Engineer: The surface this nanobody covers is a helical face and a neighbouring loop on a YolD-like family protein from the Bacillus cereus group.

The target sequence is: MRTLRLCFGSEEKERIENILLCSLLSEEEILITYYEDGYLLSGYMTVVDIDPLNSAVICTDAFYNTMPLQFINIVNVK

The starting nanobody is: QVQLVETGGGLVQPGGSLRLSCTASGFTFSSYRMNWVRQAPGKGLEWLSSISSSGSITTYADSVKGRFTISRDNAKNTLYLQMNSLQPDDTAVYFCARLELYGPPGEGDYWGQGTQVTVSS

Folding the sequences together gives this model.
């Protein structure tokens, strides 16, 4: 299944940002849906750092793999 | 035209406190996440803190957590940074910034001119 990256309104951007930052603060795992190579992917991850100057978050999955995600590629969080 | 103007910098002794202000104009301040960033002499930019549009969610870099407090007054279009327990390593130019996270890095970002904070023993 493939989903194109969407343009967000300011309210949806803020919602996504707040959930990512709350994961960073609480160390709680969240479900991140993101666009990669033309496909929509999902995974449970914990935000472990934020890099606003490079428009990225740093996440760790359940296998302790660390991956940077660009904000522009994040479609949803919950 | 977006304008951000920082004030409140100055010379302070180690252990001292300082409060920075950033007055915003040219956009709907209450609709945007705001940030503080600093640049120490000869070093790159260091992101310090962000605050959500409503002020309900605040985030800090480890280097300032517990010592700095970000806040905002949306009625006054003003962002604040309360800095306590200042040390010489906090010496830097401090910037107020509206960072656009959903675009290429650097695009859509707006910065103030910066205010100098000097902590000297």
């Amino acid at each position: 299944m493939r989903t194109l990256r969407l343009c967000f309104g300011s309210e949806e951007k803020e919602r996504i940002e707040n959930i990512l930052l709350c994961s960073l603060l609480s160390e709680e795992e969240i479900l991140i849906t993101y666009y990669e190579d033309g496909y929509l992917l999902s995974g449970y991850m914990t935000v472990v750092d934020i890099d606003p100057l490079n428009s990225a978050v740093i996440c760790t999955d359940a296998f302790y793999n660390t991956m940077p995600l660009q904000f522009i590629n994040i479609v949803n969080v919950k | 035209q977006v304008q951000l103007v920082e004030t409140g910098g100055g010379l302070v002794q180690p252990g001292g406190s300082l409060r920075l202000s950033c007055t915003a104009s040219g956009f709907t301040f209450s609709s945007y996440r705001m940030n503080w960033v600093r640049q120490a002499p000869g070093k790159g930019l260091e992101w310090l803190s962000s605050i959500s549009s409503s002020g309900s969610i605040t985030t800090y870099a480890d280097s300032v957590k517990g010592r700095f407090t970000i806040s905002r007054d949306n009625a006054k279009n003003t962002l604040y940074l309360q800095m306590n327990s200042l040390q010489p390593d906090d010496t830097a130019v401090y910037f107020c910034a509206r960072l656009e996270l959903y675009g290429p890095p650097g695009e859509g970002d707006y910065w103030g001119q910066g205010t100098q904070v000097t902590v000297s023993s």

Analyst: Every structure and binding outcome here is computed, and none is measured. Each step is compared with the reference, meaning the best design so far. Numbering runs sequentially along each chain, without an antibody scheme.

Engineer: Does E100S, in CDR3, reduce how well the binder holds the target?

Analyst: Yes, the predicted hold is reduced. Binder Glu100 forms a salt bridge with target Lys13. Serine is short and uncharged, and the variant cannot be placed confidently on the target. The charge pair probably matters, and Glu100 stays.

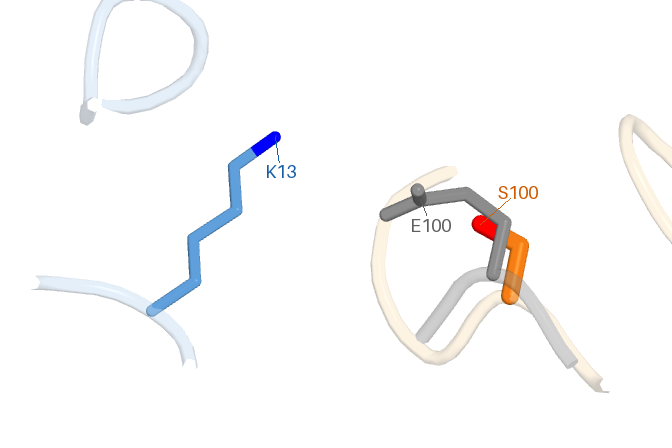
E100S beside target Lys13, with the old side chain in gray, the new one in orange and the target in blue. The close-ups each come from a single predicted structure, whose polar contacts are dashed; the text goes by what most predictions agree on, which may be fewer bonds.

Engineer: Is R33H, in CDR1, beneficial, detrimental or neutral?

Analyst: Detrimental, by prediction. Binder Arg33 lies against target Glu17, makes a salt bridge with it and hydrogen-bonds to target Asn18. With histidine, no reliable complex emerges. Its shorter, mostly neutral side chain may forfeit those bonds without compensation.

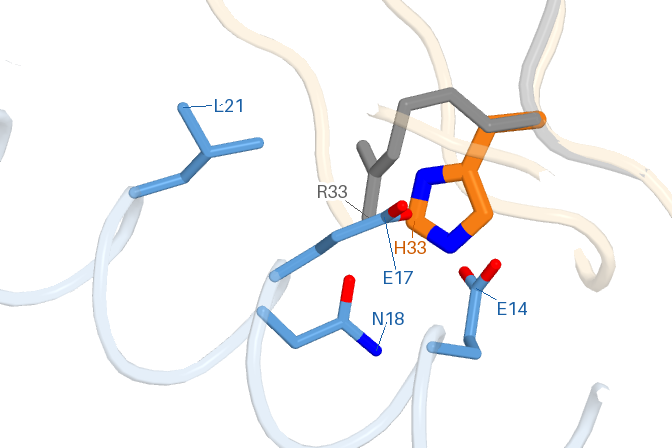
R33H laid onto the earlier design's pose, near target Glu14, Glu17, Asn18 and Leu21.

Engineer: What is the expected binding outcome of R33Y?

Analyst: Likely impaired relative to the reference. Tyrosine cannot reproduce the salt bridge to target Glu17, and the binding arrangement is again uncertain. A rigid ring may fit poorly against this helix. Neither ring is kept.

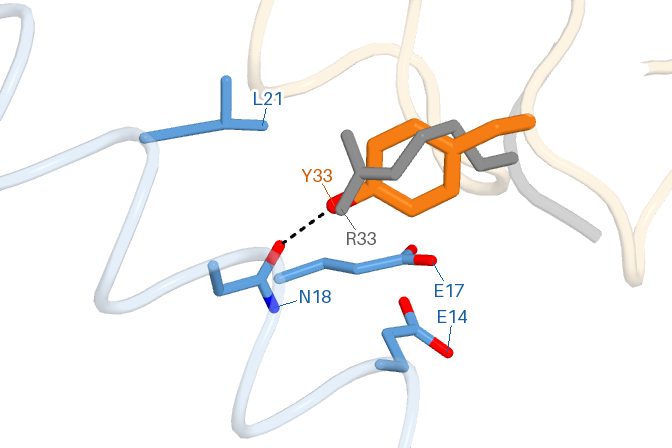
R33Y with target Glu14, Glu17, Asn18 and Leu21.

Engineer: Is binding worse or better with S50A, in CDR2?

Analyst: Worse, as modelled. Binder Ser50 only grazes target Leu21, yet removing its hydroxyl leaves no dependable placement. That marginal contact does not explain the result. Ser50 stays.

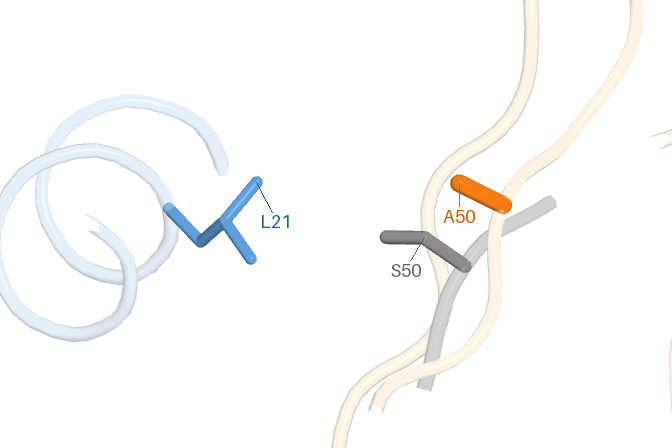
S50A beside target Leu21.

Engineer: Is the I57E variant worse at binding than the reference?

Analyst: Yes, it is predicted to be worse. Binder Ile57, in CDR2, rests on target Asn18, while the glutamate variant has no clear binding mode. A charge may be unwelcome so near target Leu21 and Leu25. The starting design remains the reference.

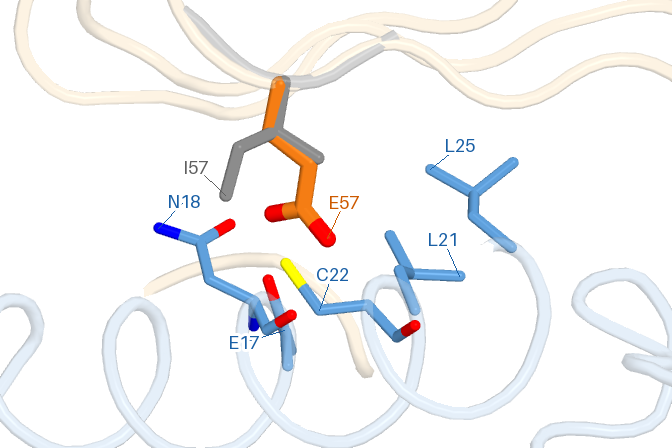
I57E laid onto the earlier design's pose, near target Glu17, Asn18, Leu21, Cys22 and Leu25.

Engineer: Is the Y102F variant a stronger binder?

Analyst: Yes, stronger in the prediction. Binder Tyr102, in CDR3, sits among target Phe8, Lys13, Glu17 and Phe71. Phenylalanine keeps these neighbours and adds target Ile16, although binder Leu99 loses contact with target Pro52. This largely nonpolar site plausibly prefers a ring without a hydroxyl, which is costly to bury. Y102F is carried forward.

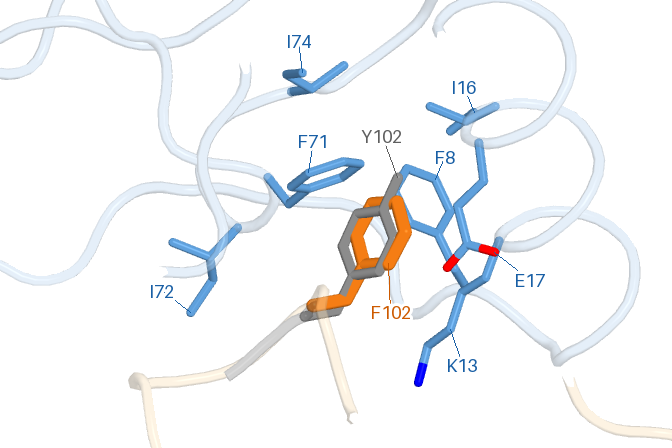
Y102F among target Phe8, Lys13, Ile16, Glu17 and Phe71.

Engineer: Does F102L loosen the binder's hold?

Analyst: Yes, the computed hold is greatly reduced. Binder Phe102 reaches target Phe8, Lys13, Ile16, Glu17 and Phe71, whereas leucine yields no trustworthy complex. Being hydrophobic seems insufficient: the site probably needs a broad aromatic surface. Phe102 stays.

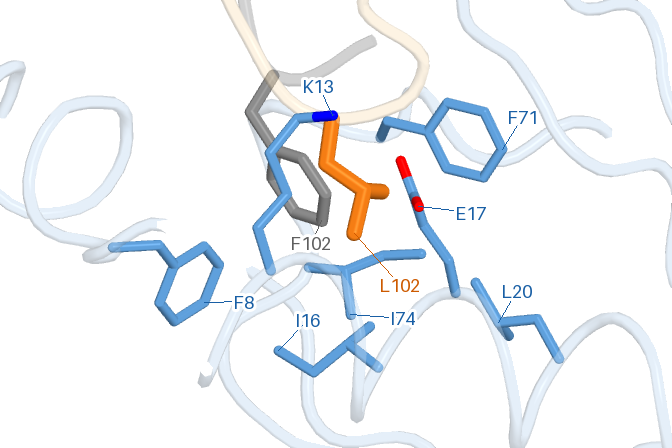
F102L with target Phe8, Lys13, Ile16, Glu17, Leu20 and Phe71.

Engineer: Which label fits R33L: beneficial, detrimental or neutral?

Analyst: Beneficial, as predicted. Arginine's salt bridge to target Glu17 and hydrogen bond to target Asn18 give way to leucine packing against Glu17. Elsewhere, binder Thr59 meets target Leu24, binder Leu99 regains target Pro52, and binder Gly103 gains a backbone hydrogen bond with target Ser55. The backbone hydrogen bond between binder Ser53 and target Glu14 disappears.

The charge at this position therefore looks dispensable. Leucine may fit against the helix in a way that the histidine and tyrosine rings cannot. The reference now carries R33L/Y102F.

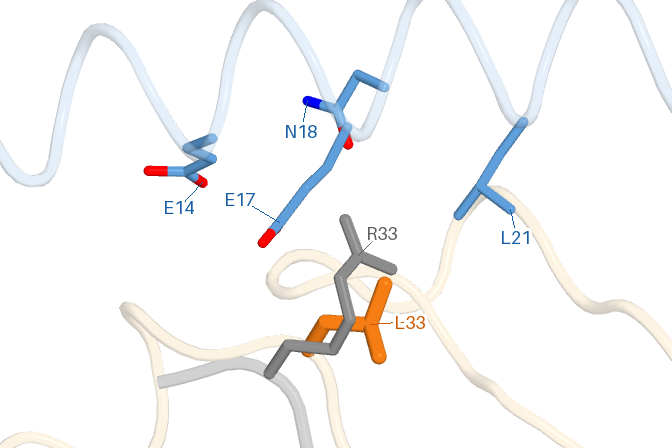
R33L beside target Glu14, Glu17, Asn18 and Leu21.

Engineer: What outcome is expected for F102L on this new reference?

Analyst: Likely much impaired. The ring's contacts with target Phe8, Lys13, Ile16, Glu17 and Phe71 again give way to an unresolved binding mode. Binder Leu33 does not appear to relax the need for an aromatic residue, so Phe102 remains.

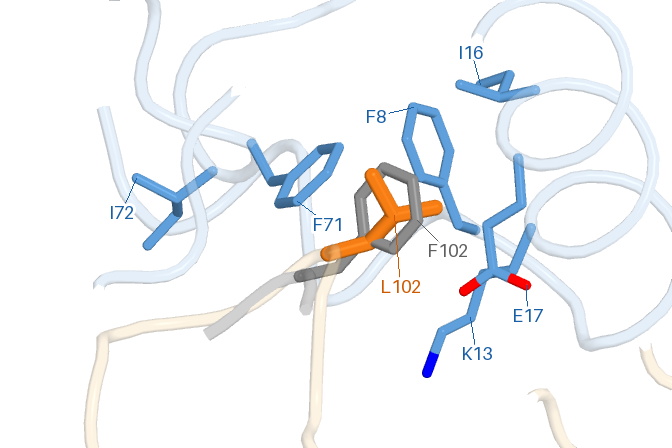
F102L with target Phe8, Lys13, Ile16, Glu17, Phe71 and Ile72.

Engineer: Is binding worse or better with S52A, in CDR2?

Analyst: Neither; predicted binding is about the same. Serine and alanine both just brush target Asn18 and Leu21, suggesting that this hydroxyl contributes little. The replacement is not kept.

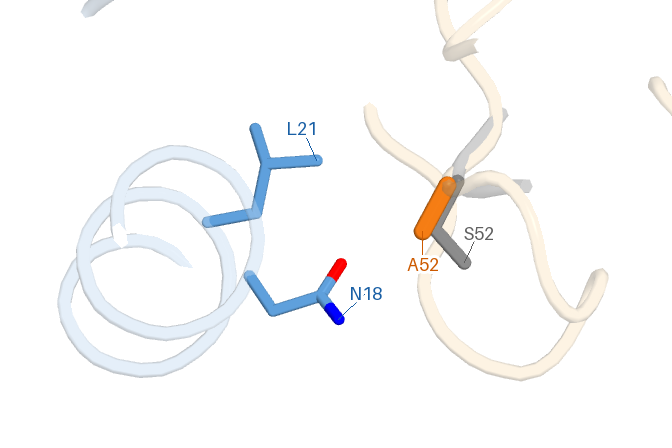
S52A near target Asn18 and Leu21.

Engineer: Does the I57L variant bind worse than the reference?

Analyst: No, it is modelled to bind better. In the reference, binder Ile57 touches target Asn18, Leu21 and Cys22. Leucine exchanges Cys22 for target Leu25, and binder Thr59 gains contact with target Ile50. Moving the side-chain branch outward may suit this leucine-rich stretch, while preserving the nonpolar character that glutamate lacks. I57L joins the reference.

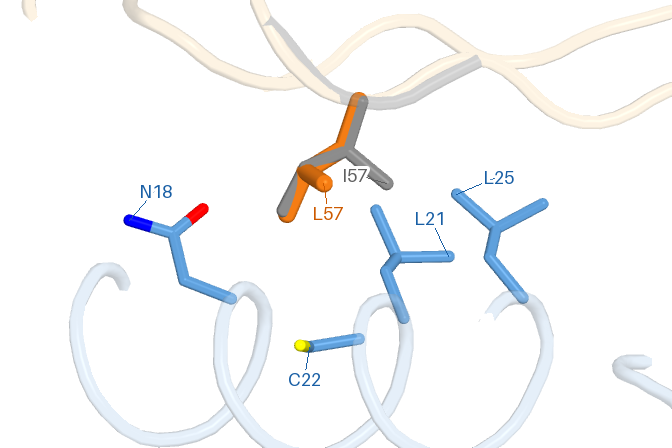
I57L against target Asn18, Leu21, Cys22 and Leu25.

Engineer: Does T59A, also in CDR2, make a stronger binder?

Analyst: Yes, it is expected to be stronger. Binder Thr59 contacts target Leu24 and Ile50, and alanine retains only Ile50. The contacts alone do not explain the gain, but a smaller side chain without a hydroxyl may sit more easily on this nonpolar patch. T59A is carried forward.

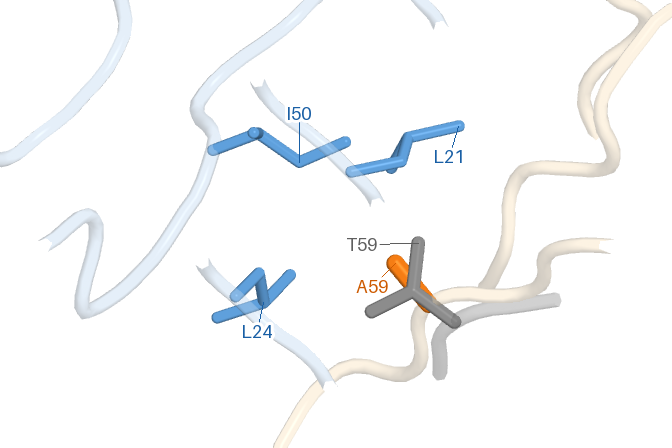
T59A near target Leu21, Leu24 and Ile50.

Engineer: Does P105Y, in CDR3, reduce the hold on the target?

Analyst: Yes, the predicted hold falls sharply. Binder Pro105 rests on target Asn54, whereas tyrosine lies against target Cys7. Binder Ala59 also loses target Ile50, and binder Gly103 loses its backbone hydrogen bond with target Ser55. The bulky ring may force a different seating. Pro105 stays.

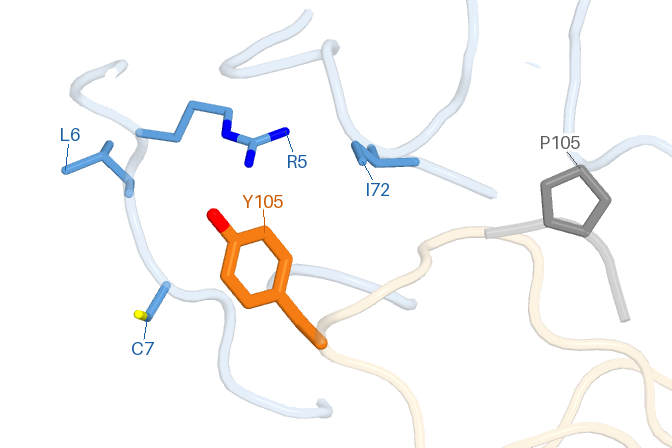
P105Y with the old binder laid onto the new pose, near target Arg5, Leu6, Cys7 and Ile72.

Engineer: Would A59F be beneficial, detrimental or neutral?

Analyst: Strongly detrimental, as computed. Where binder Ala59 touches target Ile50, phenylalanine also reaches target Leu21, Leu24 and Leu25. However, binder Leu33, Ser53 and Leu57 lose their packing against target Glu14, Glu17 and Asn18 on the helix. The ring may wedge the surfaces apart, consistent with alanine also outranking threonine. Extra local contact can come at the expense of the wider interface, and Ala59 stays.

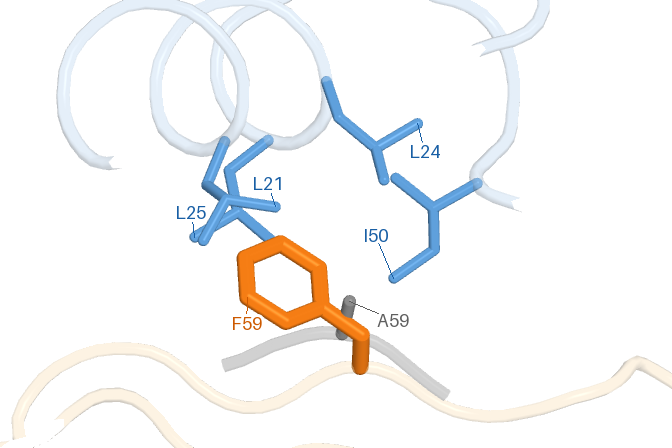
A59F among target Leu21, Leu24, Leu25 and Ile50.

Engineer: What is the expected binding outcome of P105I?

Analyst: Likely comparable to the reference. Isoleucine keeps proline's contact with target Asn54, though binder Leu101 parts from target Glu17 and binder Gly103 loses its bond with target Ser55. This position seems to tolerate a moderate aliphatic side chain better than tyrosine. The reference keeps proline.

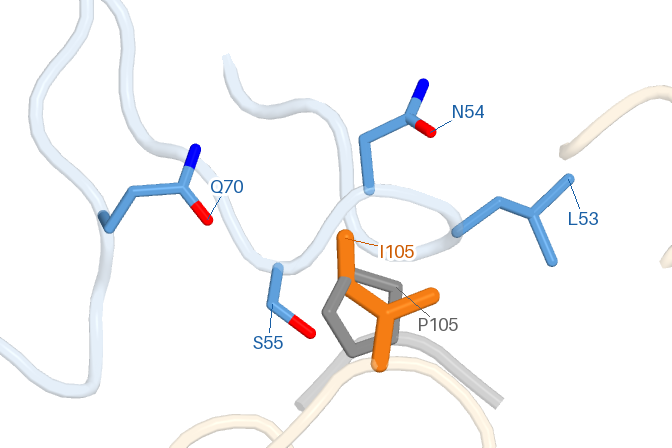
P105I near target Leu53, Asn54, Ser55 and Gln70.

Engineer: Is binding worse or better with L99T, in CDR3?

Analyst: Far worse, in the prediction. Binder Leu99 leans on target Pro52, and the threonine variant finds no convincing placement. Threonine is shorter and more polar, so it probably covers the proline poorly. Leu99 stays.

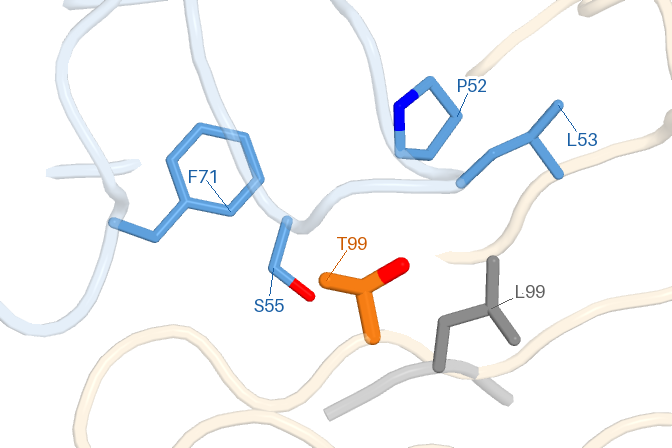
L99T near target Pro52, Leu53, Ser55 and Phe71.

Engineer: Which design ranks highest overall?

Analyst: The R33L/I57L/T59A/Y102F variant. Its predicted binding ranks far above the start, and its interface is modelled with confidence.

Its sequence is: QVQLVETGGGLVQPGGSLRLSCTASGFTFSSYLMNWVRQAPGKGLEWLSSISSSGSLTAYADSVKGRFTISRDNAKNTLYLQMNSLQPDDTAVYFCARLELFGPPGEGDYWGQGTQVTVSS

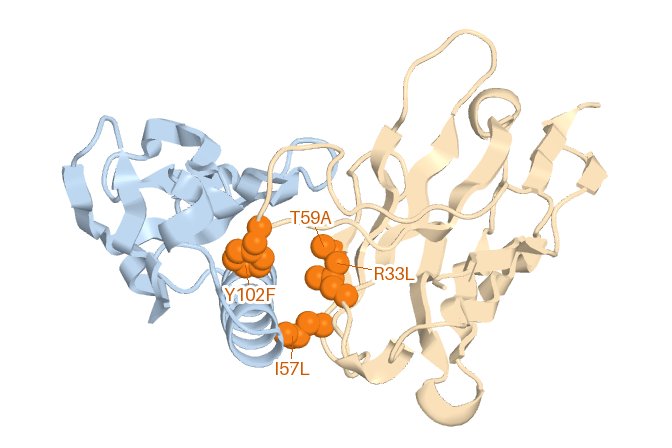
The whole final complex, with the target in pale blue, the binder in pale orange and the R33L/I57L/T59A/Y102F side chains as orange spheres.

Engineer: What does this target want from a binder?

Analyst: The predictions favor closely fitted nonpolar side chains, supported by a charge pair. In the binder's CDR3, they favor phenylalanine at 102 against target Phe8, Ile16 and Phe71, leucine at 99 on target Pro52, and glutamate at 100 opposite target Lys13. They also favor leucines at binder positions 33 and 57 along the helix, and a small alanine at 59 against target Ile50.

Binder framework residues Val37, Trp47 and Trp111 cover target Leu53, and binder Leu101 touches target Glu17, Pro52 and Phe71, though no replacement tests them.

On the binder, the predictions argue against histidine or tyrosine at 33, alanine at 50, glutamate at 57, large aromatics at 59 or 105, short polar residues at 99 or 100, and leucine at 102.